Q: The target is a nitrogen-fixing NifU domain-containing protein from Acidobacteriaceae, and the binder is a nanobody, a single antibody domain. Residues are numbered sequentially along each chain. What kind of protein is the target?
Target sequence: MAASAVVIESIGENQSASAASPQPRKPSEFKVQTDRVEKLAARLEQANDPETRATALELVQSVIELHGAALQALIDRCIATEEGERILNEALQDDLVSSMFLLHNLHPDDLETRVLRGIESVRPYLQEHGGDCELAGLDNGIVRLRLHGNCGSCPSSSLTLKNAVEEALFQAAPDIKEIIAENSAAKPATSNLVMIQ
Starting binder sequence: EVQLVESGGGLVQAGGSLRLSCAASGSISRINFKRWYRQAPGKQRELVASINYLRSTLYVDSVKGRFTISRDNAENTLYLQMNSLKPEDTAVYYCWDSTFGINAVSYWGQGTQVTVSS

Predicted complex (target, then binder):
Amino acid sequence: MAASAVVIESIGENQSASAASPQPRKPSEFKVQTDRVEKLAARLEQANDPETRATALELVQSVIELHGAALQALIDRCIATEEGERILNEALQDDLVSSMFLLHNLHPDDLETRVLRGIESVRPYLQEHGGDCELAGLDNGIVRLRLHGNCGSCPSSSLTLKNAVEEALFQAAPDIKEIIAENSAAKPATSNLVMIQ
Amino acid sequence: EVQLVESGGGLVQAGGSLRLSCAASGSISRINFKRWYRQAPGKQRELVASINYLRSTLYVDSVKGRFTISRDNAENTLYLQMNSLKPEDTAVYYCWDSTFGINAVSYWGQGTQVTVSS
Repeated sequence: MAASAVVIESIGENQSASAASPQPRKPSEFKVQTDRVEKLAARLEQANDPETRATALELVQSVIELHGAALQALIDRCIATEEGERILNEALQDDLVSSMFLLHNLHPDDLETRVLRGIESVRPYLQEHGGDCELAGLDNGIVRLRLHGNCGSCPSSSLTLKNAVEEALFQAAPDIKEIIAENSAAKPATSNLVMIQ
Repeated sequence: EVQLVESGGGLVQAGGSLRLSCAASGSISRINFKRWYRQAPGKQRELVASINYLRSTLYVDSVKGRFTISRDNAENTLYLQMNSLKPEDTAVYYCWDSTFGINAVSYWGQGTQVTVSS
């Protein structure tokens, strides 16, 4: 039923999934607008008239697809030249641009790649505090992390490290649905993904 | 329908090099994510390398420094330069391509055999 609304709801929910953080933060303009769209879509799904509900949800999906098609056409022209690729790479450092690419499933990196980047971004901080983490699994938007050292211990001092990991992951991959931490003594030996840029 | 066609496989002595290519039999969007996978006899298919449409790359540790993934966006063709080959690299190599957008579609190649003799 609500395919467009489901996509929007997933992105909006992931962007606000730091419910464990005690400090409120002002949401970005993108987050504010996606939350509004999510709420309106939820109201439409509760409408009593099935035909009106279906038509309204189809309208929302069609508008999203129209904008996605336009964005895709723009990207195609950009990647025809090296200069256009460079400009697009730079534009993707802007959170709003990156979020729009994710909304339309046009971001150049898949979810696993973006999660791995988030882990690498926080790894120096973890190592300074005697810890480390690695990706243990990724399925259906659920990220499973294996924590080592102080990150795996449960005292309140490790809560700050968990919050830093979660913040880095949601910054790199705002479309994550859930992060689950698992304690482990050893990492797998066989297949490691390494970003080369 | 569209099919991905690998070429460039073959038999090579350890320490040698091969260059694999993958082209589509039809039109596929250049806004895509491309990968090489390999499958050795009796093993599961495993990722070797990937490259996104802005040419950012990722490799598994066992091939890093020896293999180079690249793409030609004008022809939407994927390459894998394999240097310093080892007998453990012996496998069927598959290209994989996934388009983006709401109607994203993925495609697999038929595979090309790479055999590295000791």

A: NifU-type proteins are best known for helping to assemble iron-sulfur clusters. Everything here, from the structures to the direction of each change in binding, is a computed prediction that no measurement has confirmed.

Q: What does the site on the target look like?

A: It is mostly helical, with greasy residues such as Ile75, Ile79 and Leu88 beside acidic ones such as Asp76, Glu85 and Glu112. A loop running from Asn105 to Asp110 borders it, ending in two aspartates. The nanobody reaches this surface with all three of its variable loops, CDR1, CDR2 and CDR3.

Q: Begin in CDR1, where the binder's Phe33 lies against the target's Asp110. Might the design with arginine in place of Phe33 be expected to bind the target more poorly?

A: No; it is predicted to bind better, and it becomes the working design. Arg33 hydrogen-bonds to the backbone of the target's Pro108. The likely reason is charge: a positive side chain suits a loop ending in Asp109 and Asp110 better than a greasy ring does.

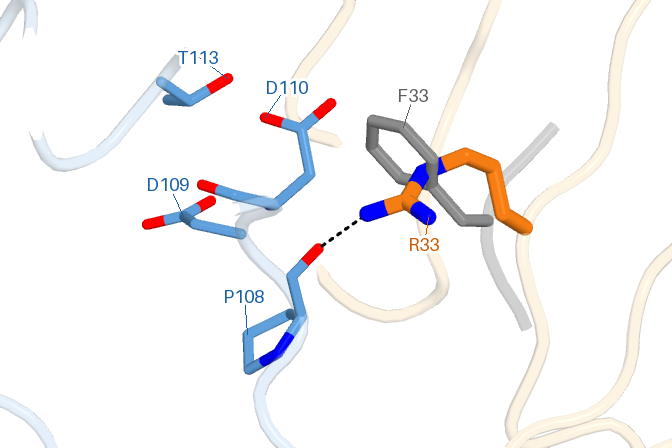
Arginine in place of Phe33, with the old side chain in gray, the new one in orange, and the target's Pro108, Asp109, Asp110 and Thr113 in blue. In every panel, a dashed line is a polar contact in that particular model; a bond that most other predictions lack is treated as absent in the text.

Q: Next, leucine in place of Ala104 in CDR3. The alanine makes only slight contact with the target's Asn105. Would one anticipate this design to bind less well than the working design?

A: Yes, far weaker binding is predicted, so Ala104 stays. Leu104 touches Asn105 no more than alanine did, but the nearby Gly101 loses one of its backbone hydrogen bonds with Asn105. Perhaps the bulkier side chain disturbs the loop, though the contacts alone don't explain so large a drop.

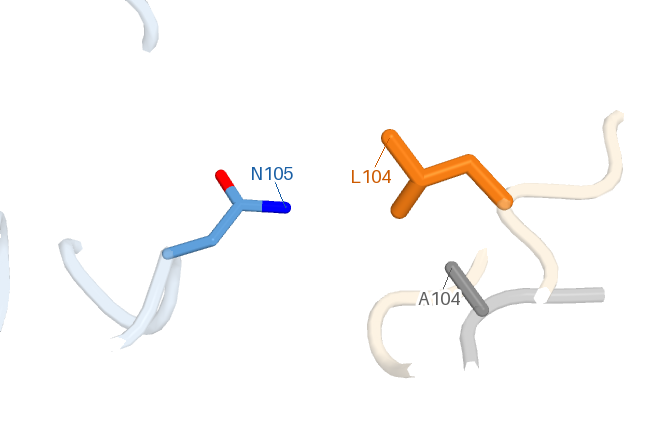
Leucine in place of Ala104, near the target's Asn105.

Q: Now three substitutions together: valine in place of Ile31, tyrosine in place of Arg55 and tryptophan in place of Phe100. Ile31 lies against the target's Gln72, Ile75 and Asp76; Arg55 forms a salt bridge with Glu85; Phe100 covers Leu106, His107 and Pro108. Up, down, or flat?

A: Down, according to the prediction, and the working design is unchanged. Val31 keeps its predecessor's contacts. Tyr55 still rests on Glu85 but has no charge to pair with it, a plausible cost. Trp100 moves to Gly68, Ala69, Gln72 and Leu106 as the whole binder shifts. The three effects can't be separated.

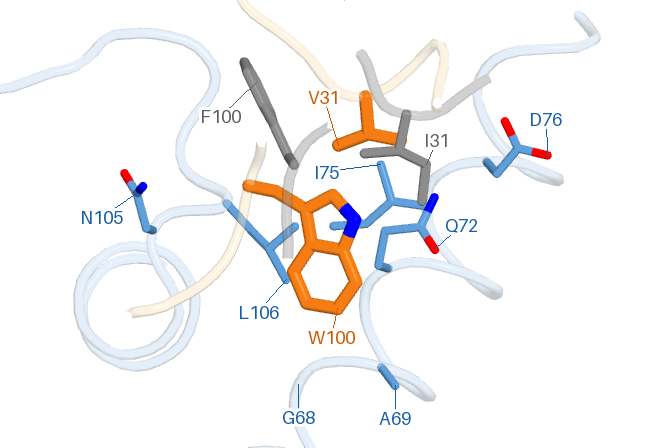
Tryptophan in place of Phe100 and valine in place of Ile31, with target residues including Gln72, Ile75, Asp76 and Leu106.

Q: Another trio: valine in place of Tyr53, valine in place of Leu54 and tyrosine in place of Phe100. Tyr53 sits against the target's Ile75, Ile79 and Pro108 and hydrogen-bonds to the backbone of Leu106. Leu54 fills a spot by Glu85, Leu88, Asn89 and Pro108. Is the set harmful or helpful to the complex?

A: Harmful, and severely so, by the prediction; none of the three is kept. Val53 loses Ile75 and the hydrogen bond, and Val54 loses Pro108. Tyr100 keeps the contacts of Phe100 and adds a hydrogen bond to the backbone of Pro108. Smaller side chains in CDR2 probably cover less of the greasy surface, but no single substitution can be blamed.

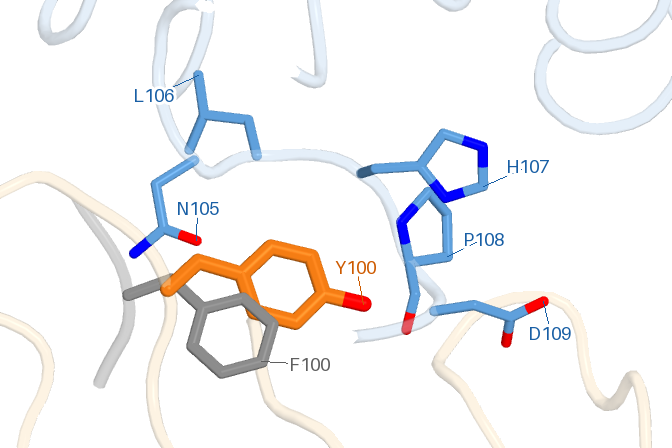
Tyrosine in place of Phe100, near the target's Asn105, Leu106, His107, Pro108 and Asp109.

Q: Take threonine in place of Ser56 in CDR2, where the serine only grazes the target's Asp109. After this substitution, how well does the binder bind?

A: Probably about as well as before, on the prediction, so the working design keeps Ser56. Thr56 grazes Asp109 and Arg117. Both side chains are small and carry a hydroxyl, which may be why little changes.

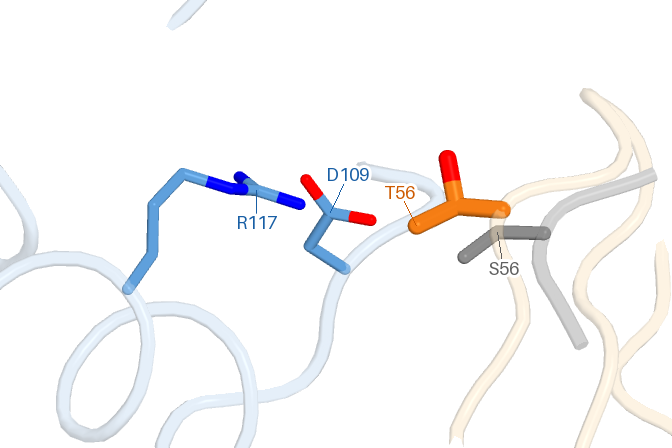
Threonine in place of Ser56, near the target's Asp109 and Arg117.

Q: Consider histidine in place of Arg33, aspartate in place of Gly101 and tryptophan in place of Asn103. Arg33 hydrogen-bonds to the backbone of the target's Pro108, the backbone of Gly101 bonds with Asn105, and Asn103 has no steady contact. Might this design be expected to bind more poorly?

A: Yes, much poorer binding is predicted, and the working design stands. His33 rests on Asp110 without the old hydrogen bond, Asp101 loses its backbone bonds with Asn105, and Trp103 finds no steady contact. The lost backbone bonds are a likely part of the cost, but the shares can't be divided among the three.

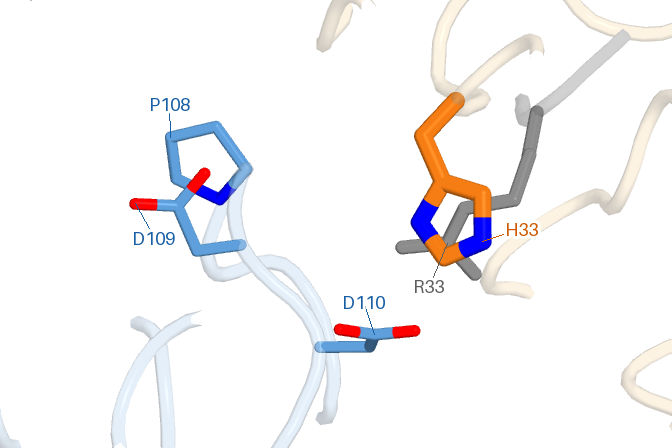
Histidine in place of Arg33, near the target's Pro108, Asp109 and Asp110.

Q: Then methionine in place of Ile31, isoleucine in place of Tyr53 and histidine in place of Gly101. Ile31 touches the target's Gln72, Ile75 and Asp76, Tyr53 has its greasy contacts and its bond to Leu106, and Gly101 pairs with Asn105 through the backbone. Would one anticipate weaker binding than the working design's?

A: Yes, the prediction is for weaker binding, and all three are dropped. Met31 keeps the same neighbours. His101 adds contacts with Gln72 and Leu106 and keeps some of the backbone pairing. Ile53 still reaches Ile79 and Pro108 but has no hydroxyl to bond with Leu106, one possible reason among the combined changes.

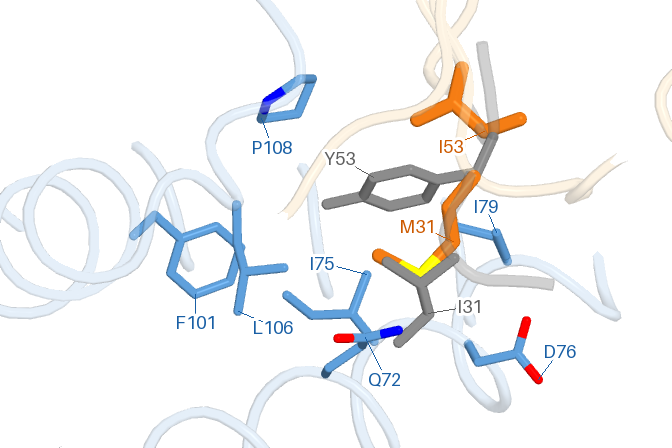
Methionine in place of Ile31 and isoleucine in place of Tyr53, with target residues including Gln72, Ile75, Asp76, Ile79, Leu106 and Pro108.

Q: Leucine in place of Ile102, in CDR3, comes alone. The isoleucine rests on the target's Glu65. Up, down, or flat?

A: Flat, in the prediction, and Ile102 remains for now. Leu102 touches His104 as well as Glu65, while Arg30 loses its contact with Ala80. The two side chains are equally greasy and alike in size, so a small effect is unsurprising.

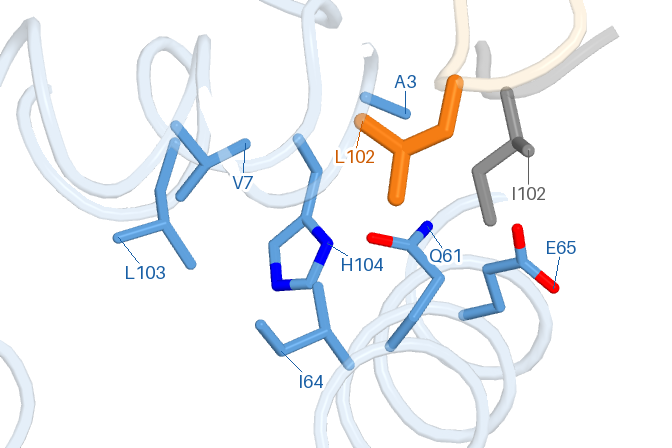
Leucine in place of Ile102, with target residues including Glu65, Leu103 and His104.

Q: Next, tyrosine in place of Arg30, phenylalanine in place of Tyr53 and isoleucine in place of Leu54. Arg30 forms a salt bridge with the target's Asp76, Tyr53 bonds to the backbone of Leu106, and Leu54 sits among Glu85, Leu88, Asn89 and Pro108. Is this harmful or helpful?

A: Harmful by a wide margin, as modelled, so the working design is untouched. The model settles on no reliable placement, and no new contacts can be read. Tyr30 can't supply the positive charge that pairs with Asp76, and Phe53 lacks tyrosine's hydroxyl. Either loss may matter, but the trio doesn't show which.

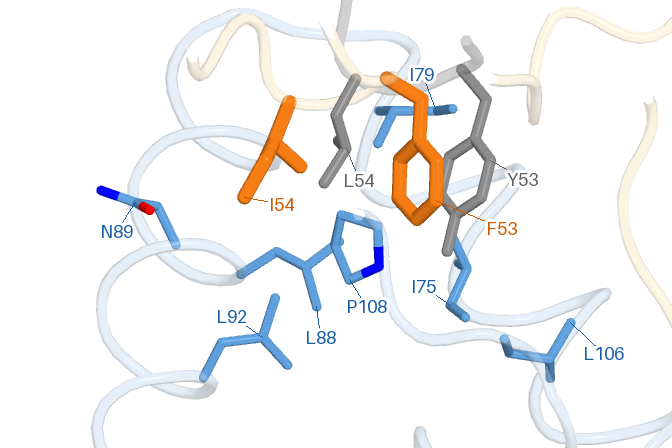
Isoleucine in place of Leu54 and phenylalanine in place of Tyr53, with target residues including Ile75, Ile79, Leu88, Asn89 and Pro108.

Q: What about aspartate in place of Asn103, a CDR3 residue with no steady contact on the target? How well does the binder bind after that?

A: Probably about as well as before, the prediction says, and Asn103 stays. Asp103 makes no steady contact either, so the new charge seems to have little to act on.

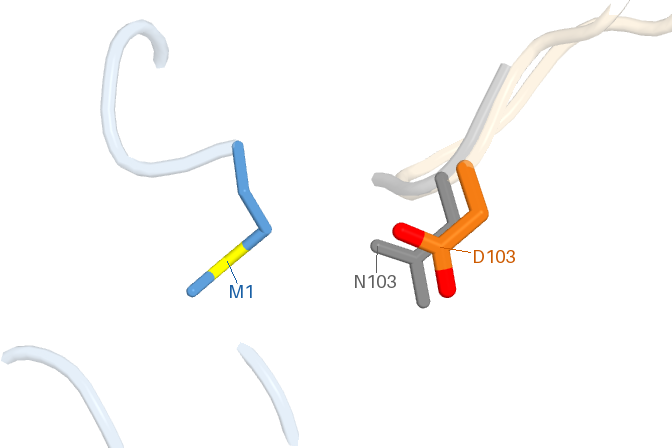
Aspartate in place of Asn103, with the target's Met1.

Q: Now glutamate in place of Tyr53, by itself. The tyrosine covers the target's Ile75, Ile79 and Pro108 and bonds to the backbone of Leu106. Might this design be expected to bind more poorly?

A: Yes, far poorer binding is predicted, and Tyr53 is retained. The model gives no trustworthy placement for Glu53. A negative charge is probably a bad fit for a greasy patch that an aromatic ring covers well.

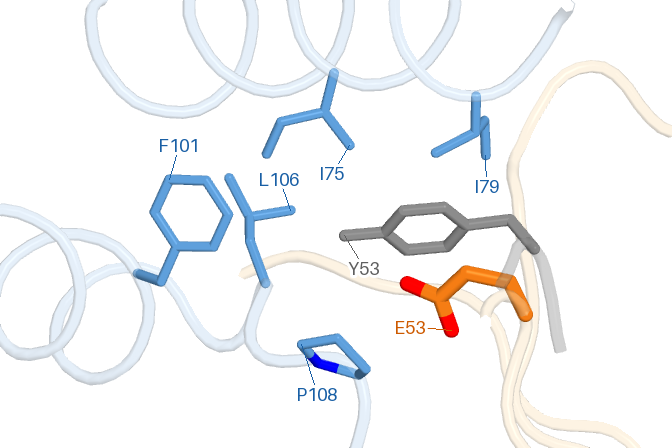
Glutamate in place of Tyr53, with target residues including Ile75, Ile79, Leu106 and Pro108.

Q: Back to CDR3, with asparagine in place of Phe100. The phenylalanine lies over the target's Leu106, His107 and Pro108. Would one anticipate weaker binding than the working design's?

A: No; better binding is predicted, and Asn100 joins Arg33 in the working design. Asn100 hydrogen-bonds to the backbone of Asn105 and His107 and still touches Leu106. Arg33 also gains hydrogen bonds, to Asn105 and to the backbone of His107. A small polar side chain probably suits this loop because it can bond with the exposed backbone, which phenylalanine can't.

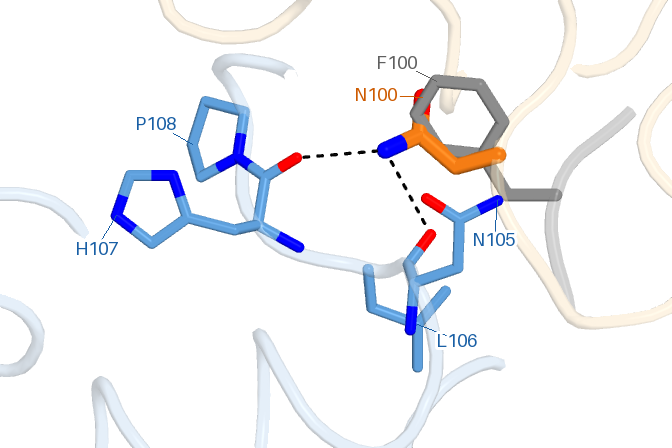
Asparagine in place of Phe100, near the target's Asn105, Leu106, His107 and Pro108.

Q: From there, glutamate in place of Leu54, histidine in place of Arg55 and alanine in place of Asn100. Leu54 sits by the target's Glu85, Leu88, Asn89 and Pro108, Arg55 pairs with Glu85, and Asn100 bonds to the loop backbone. Up, down, or flat?

A: Down, and steeply, in the prediction; the working design keeps all three originals. No dependable placement emerges, so the new contacts are unknown. Glu54 would bring a negative charge towards Glu85 just as Arg55 is lost, a likely source of repulsion, though Ala100 may contribute too.

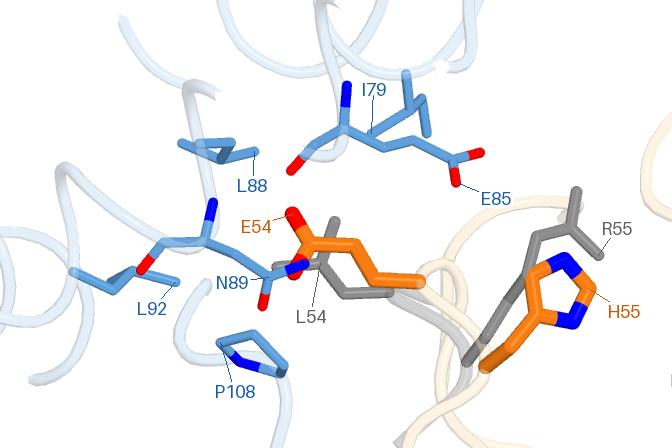
Glutamate in place of Leu54 and histidine in place of Arg55, laid onto the earlier design's pose, with target residues including Glu85, Leu88, Asn89 and Pro108.

Q: Try methionine in place of Tyr53, glutamine in place of Arg55 and serine in place of Gly101. Tyr53 has its greasy contacts and its bond to the target's Leu106, Arg55 its salt bridge with Glu85, and Gly101 its backbone bonds with Asn105. Harmful or helpful?

A: Harmful, with a large predicted loss, so nothing is carried forward. Met53 keeps the greasy contacts but not the hydrogen bond, Gln55 only brushes Glu85, and Ser101 keeps the backbone bonds. The missing salt bridge and hydrogen bond are the likeliest costs, without proof of which weighs more.

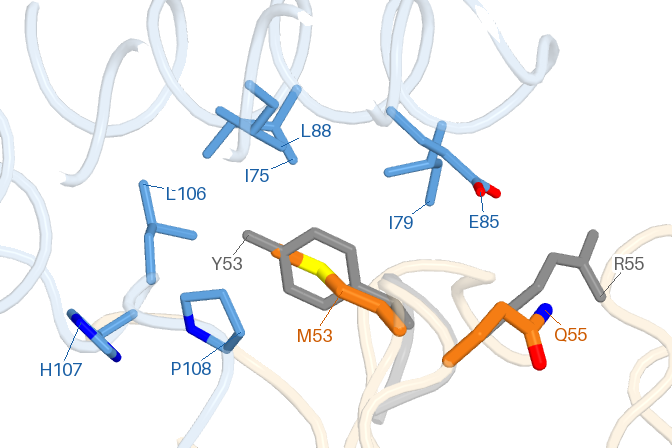
Methionine in place of Tyr53 and glutamine in place of Arg55, with target residues including Ile75, Ile79, Glu85, Leu106 and Pro108.

Q: A single substitution in CDR2: valine in place of Asn52, which touches the target's Pro108 and hydrogen-bonds to Asp109. How well does the binder bind afterwards?

A: Probably far less well than before, by the prediction, and Asn52 stays. Val52 still touches Pro108, but its greasy side chain can't hydrogen-bond to Asp109. Arg33 also loses its bonds to Asn105 and to the backbone of Pro108, so the damage seems to spread.

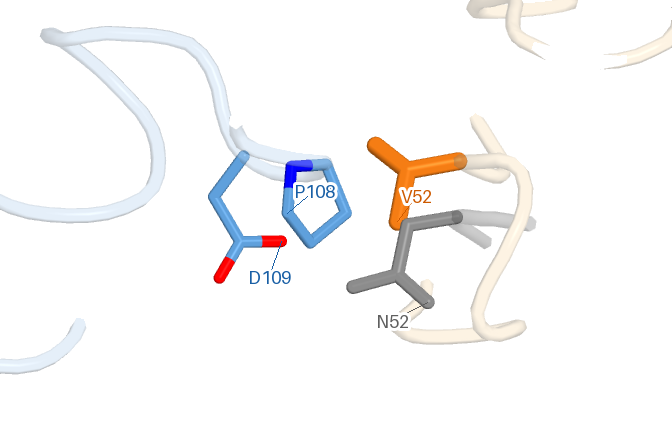
Valine in place of Asn52, near the target's Pro108 and Asp109.

Q: Next come valine in place of Ile31, lysine in place of Arg35 and leucine in place of Ile102. Ile31 touches the target's Gln72, Ile75 and Asp76; Arg35 forms a salt bridge with Asp110 and a hydrogen bond to Thr113; Ile102 rests on Glu65. Might this design be expected to bind more poorly?

A: No; it is predicted to bind better, and all three enter the working design. Val31 keeps its contacts, Lys35 forms salt bridges with Asp110 and Glu112, and Leu102 touches Glu65 and His104. Tyr37 also gains a hydrogen bond to Glu112. Lysine's positive charge between two acids may help, but the gain belongs to the set, since nothing isolates lysine.

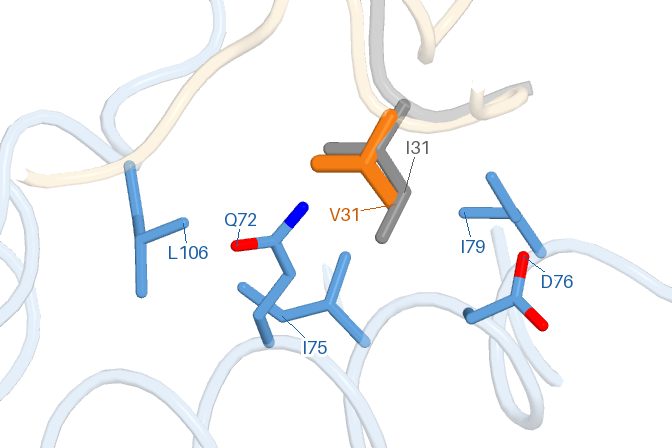
Valine in place of Ile31, with target residues including Gln72, Ile75, Asp76 and Ile79.

Q: And tyrosine in place of Arg33? The arginine now bonds to the target's Asn105 and to the backbone of His107 and Pro108, and lies against Asp109 and Asp110. Would one anticipate weaker binding?

A: Yes, weaker binding is predicted, and Arg33 stays. Tyr33 bonds to the backbone of His107 and rests on Pro108, Asp109 and Asp110, but it loses the other hydrogen bonds. It also has no positive charge to offer the two aspartates, the likely reason here.

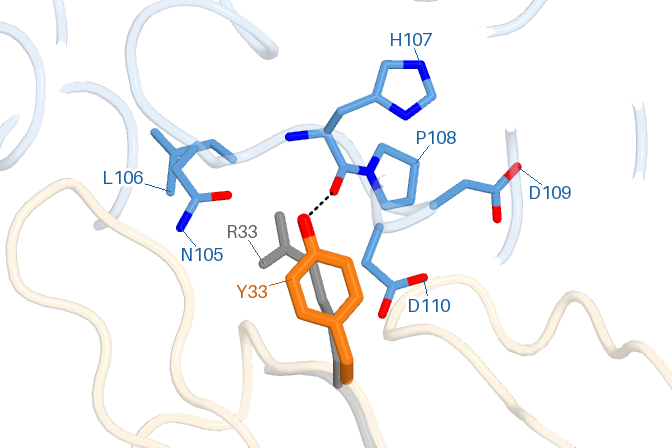
Tyrosine in place of Arg33, with target residues including Asn105, His107, Pro108, Asp109 and Asp110.

Q: Which design is the overall best?

A: It is the working design with Val31, Arg33, Lys35, Asn100 and Leu102, predicted to bind far better than the start.
Final binder sequence: EVQLVESGGGLVQAGGSLRLSCAASGSISRVNRKKWYRQAPGKQRELVASINYLRSTLYVDSVKGRFTISRDNAENTLYLQMNSLKPEDTAVYYCWDSTNGLNAVSYWGQGTQVTVSS

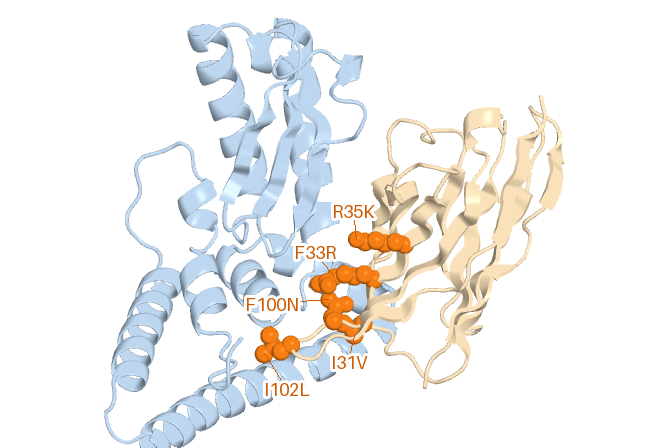
The whole final complex, with the target in pale blue, the binder in pale orange, and the side chains that differ from the start as orange spheres.

Q: What, then, does this target want from a binder?

A: The predictions favor positive charge facing the target's acids. At position 33, arginine does better than phenylalanine or tyrosine in single substitutions. Lys35 sits well between Asp110 and Glu112, though it is tested only in company. Arg30 and Arg55 pair with Asp76 and Glu85, and every design that removes either is predicted to be worse, always alongside other changes.

Q: And the uncharged positions?

A: Position 53 favors tyrosine, which joins a greasy face to a hydrogen bond. Glutamate there is costly by itself, and valine, isoleucine, phenylalanine and methionine appear only in losing combinations. Leu54 likewise looks worth keeping, on combined evidence. Asn52 needs its polar side chain, as valine alone shows. At position 100, small, polar asparagine is favored over phenylalanine.

Q: Where is there freedom, and what is best avoided?

A: Position 31 seems to accept valine, and position 102 takes isoleucine or leucine. Ser56 tolerates threonine, and Asn103 tolerates aspartate. It is best to avoid negative charge on the greasy patch, bulk at Ala104, and the loss of Gly101's backbone bonds with Asn105, though the evidence on Gly101 comes only from combinations.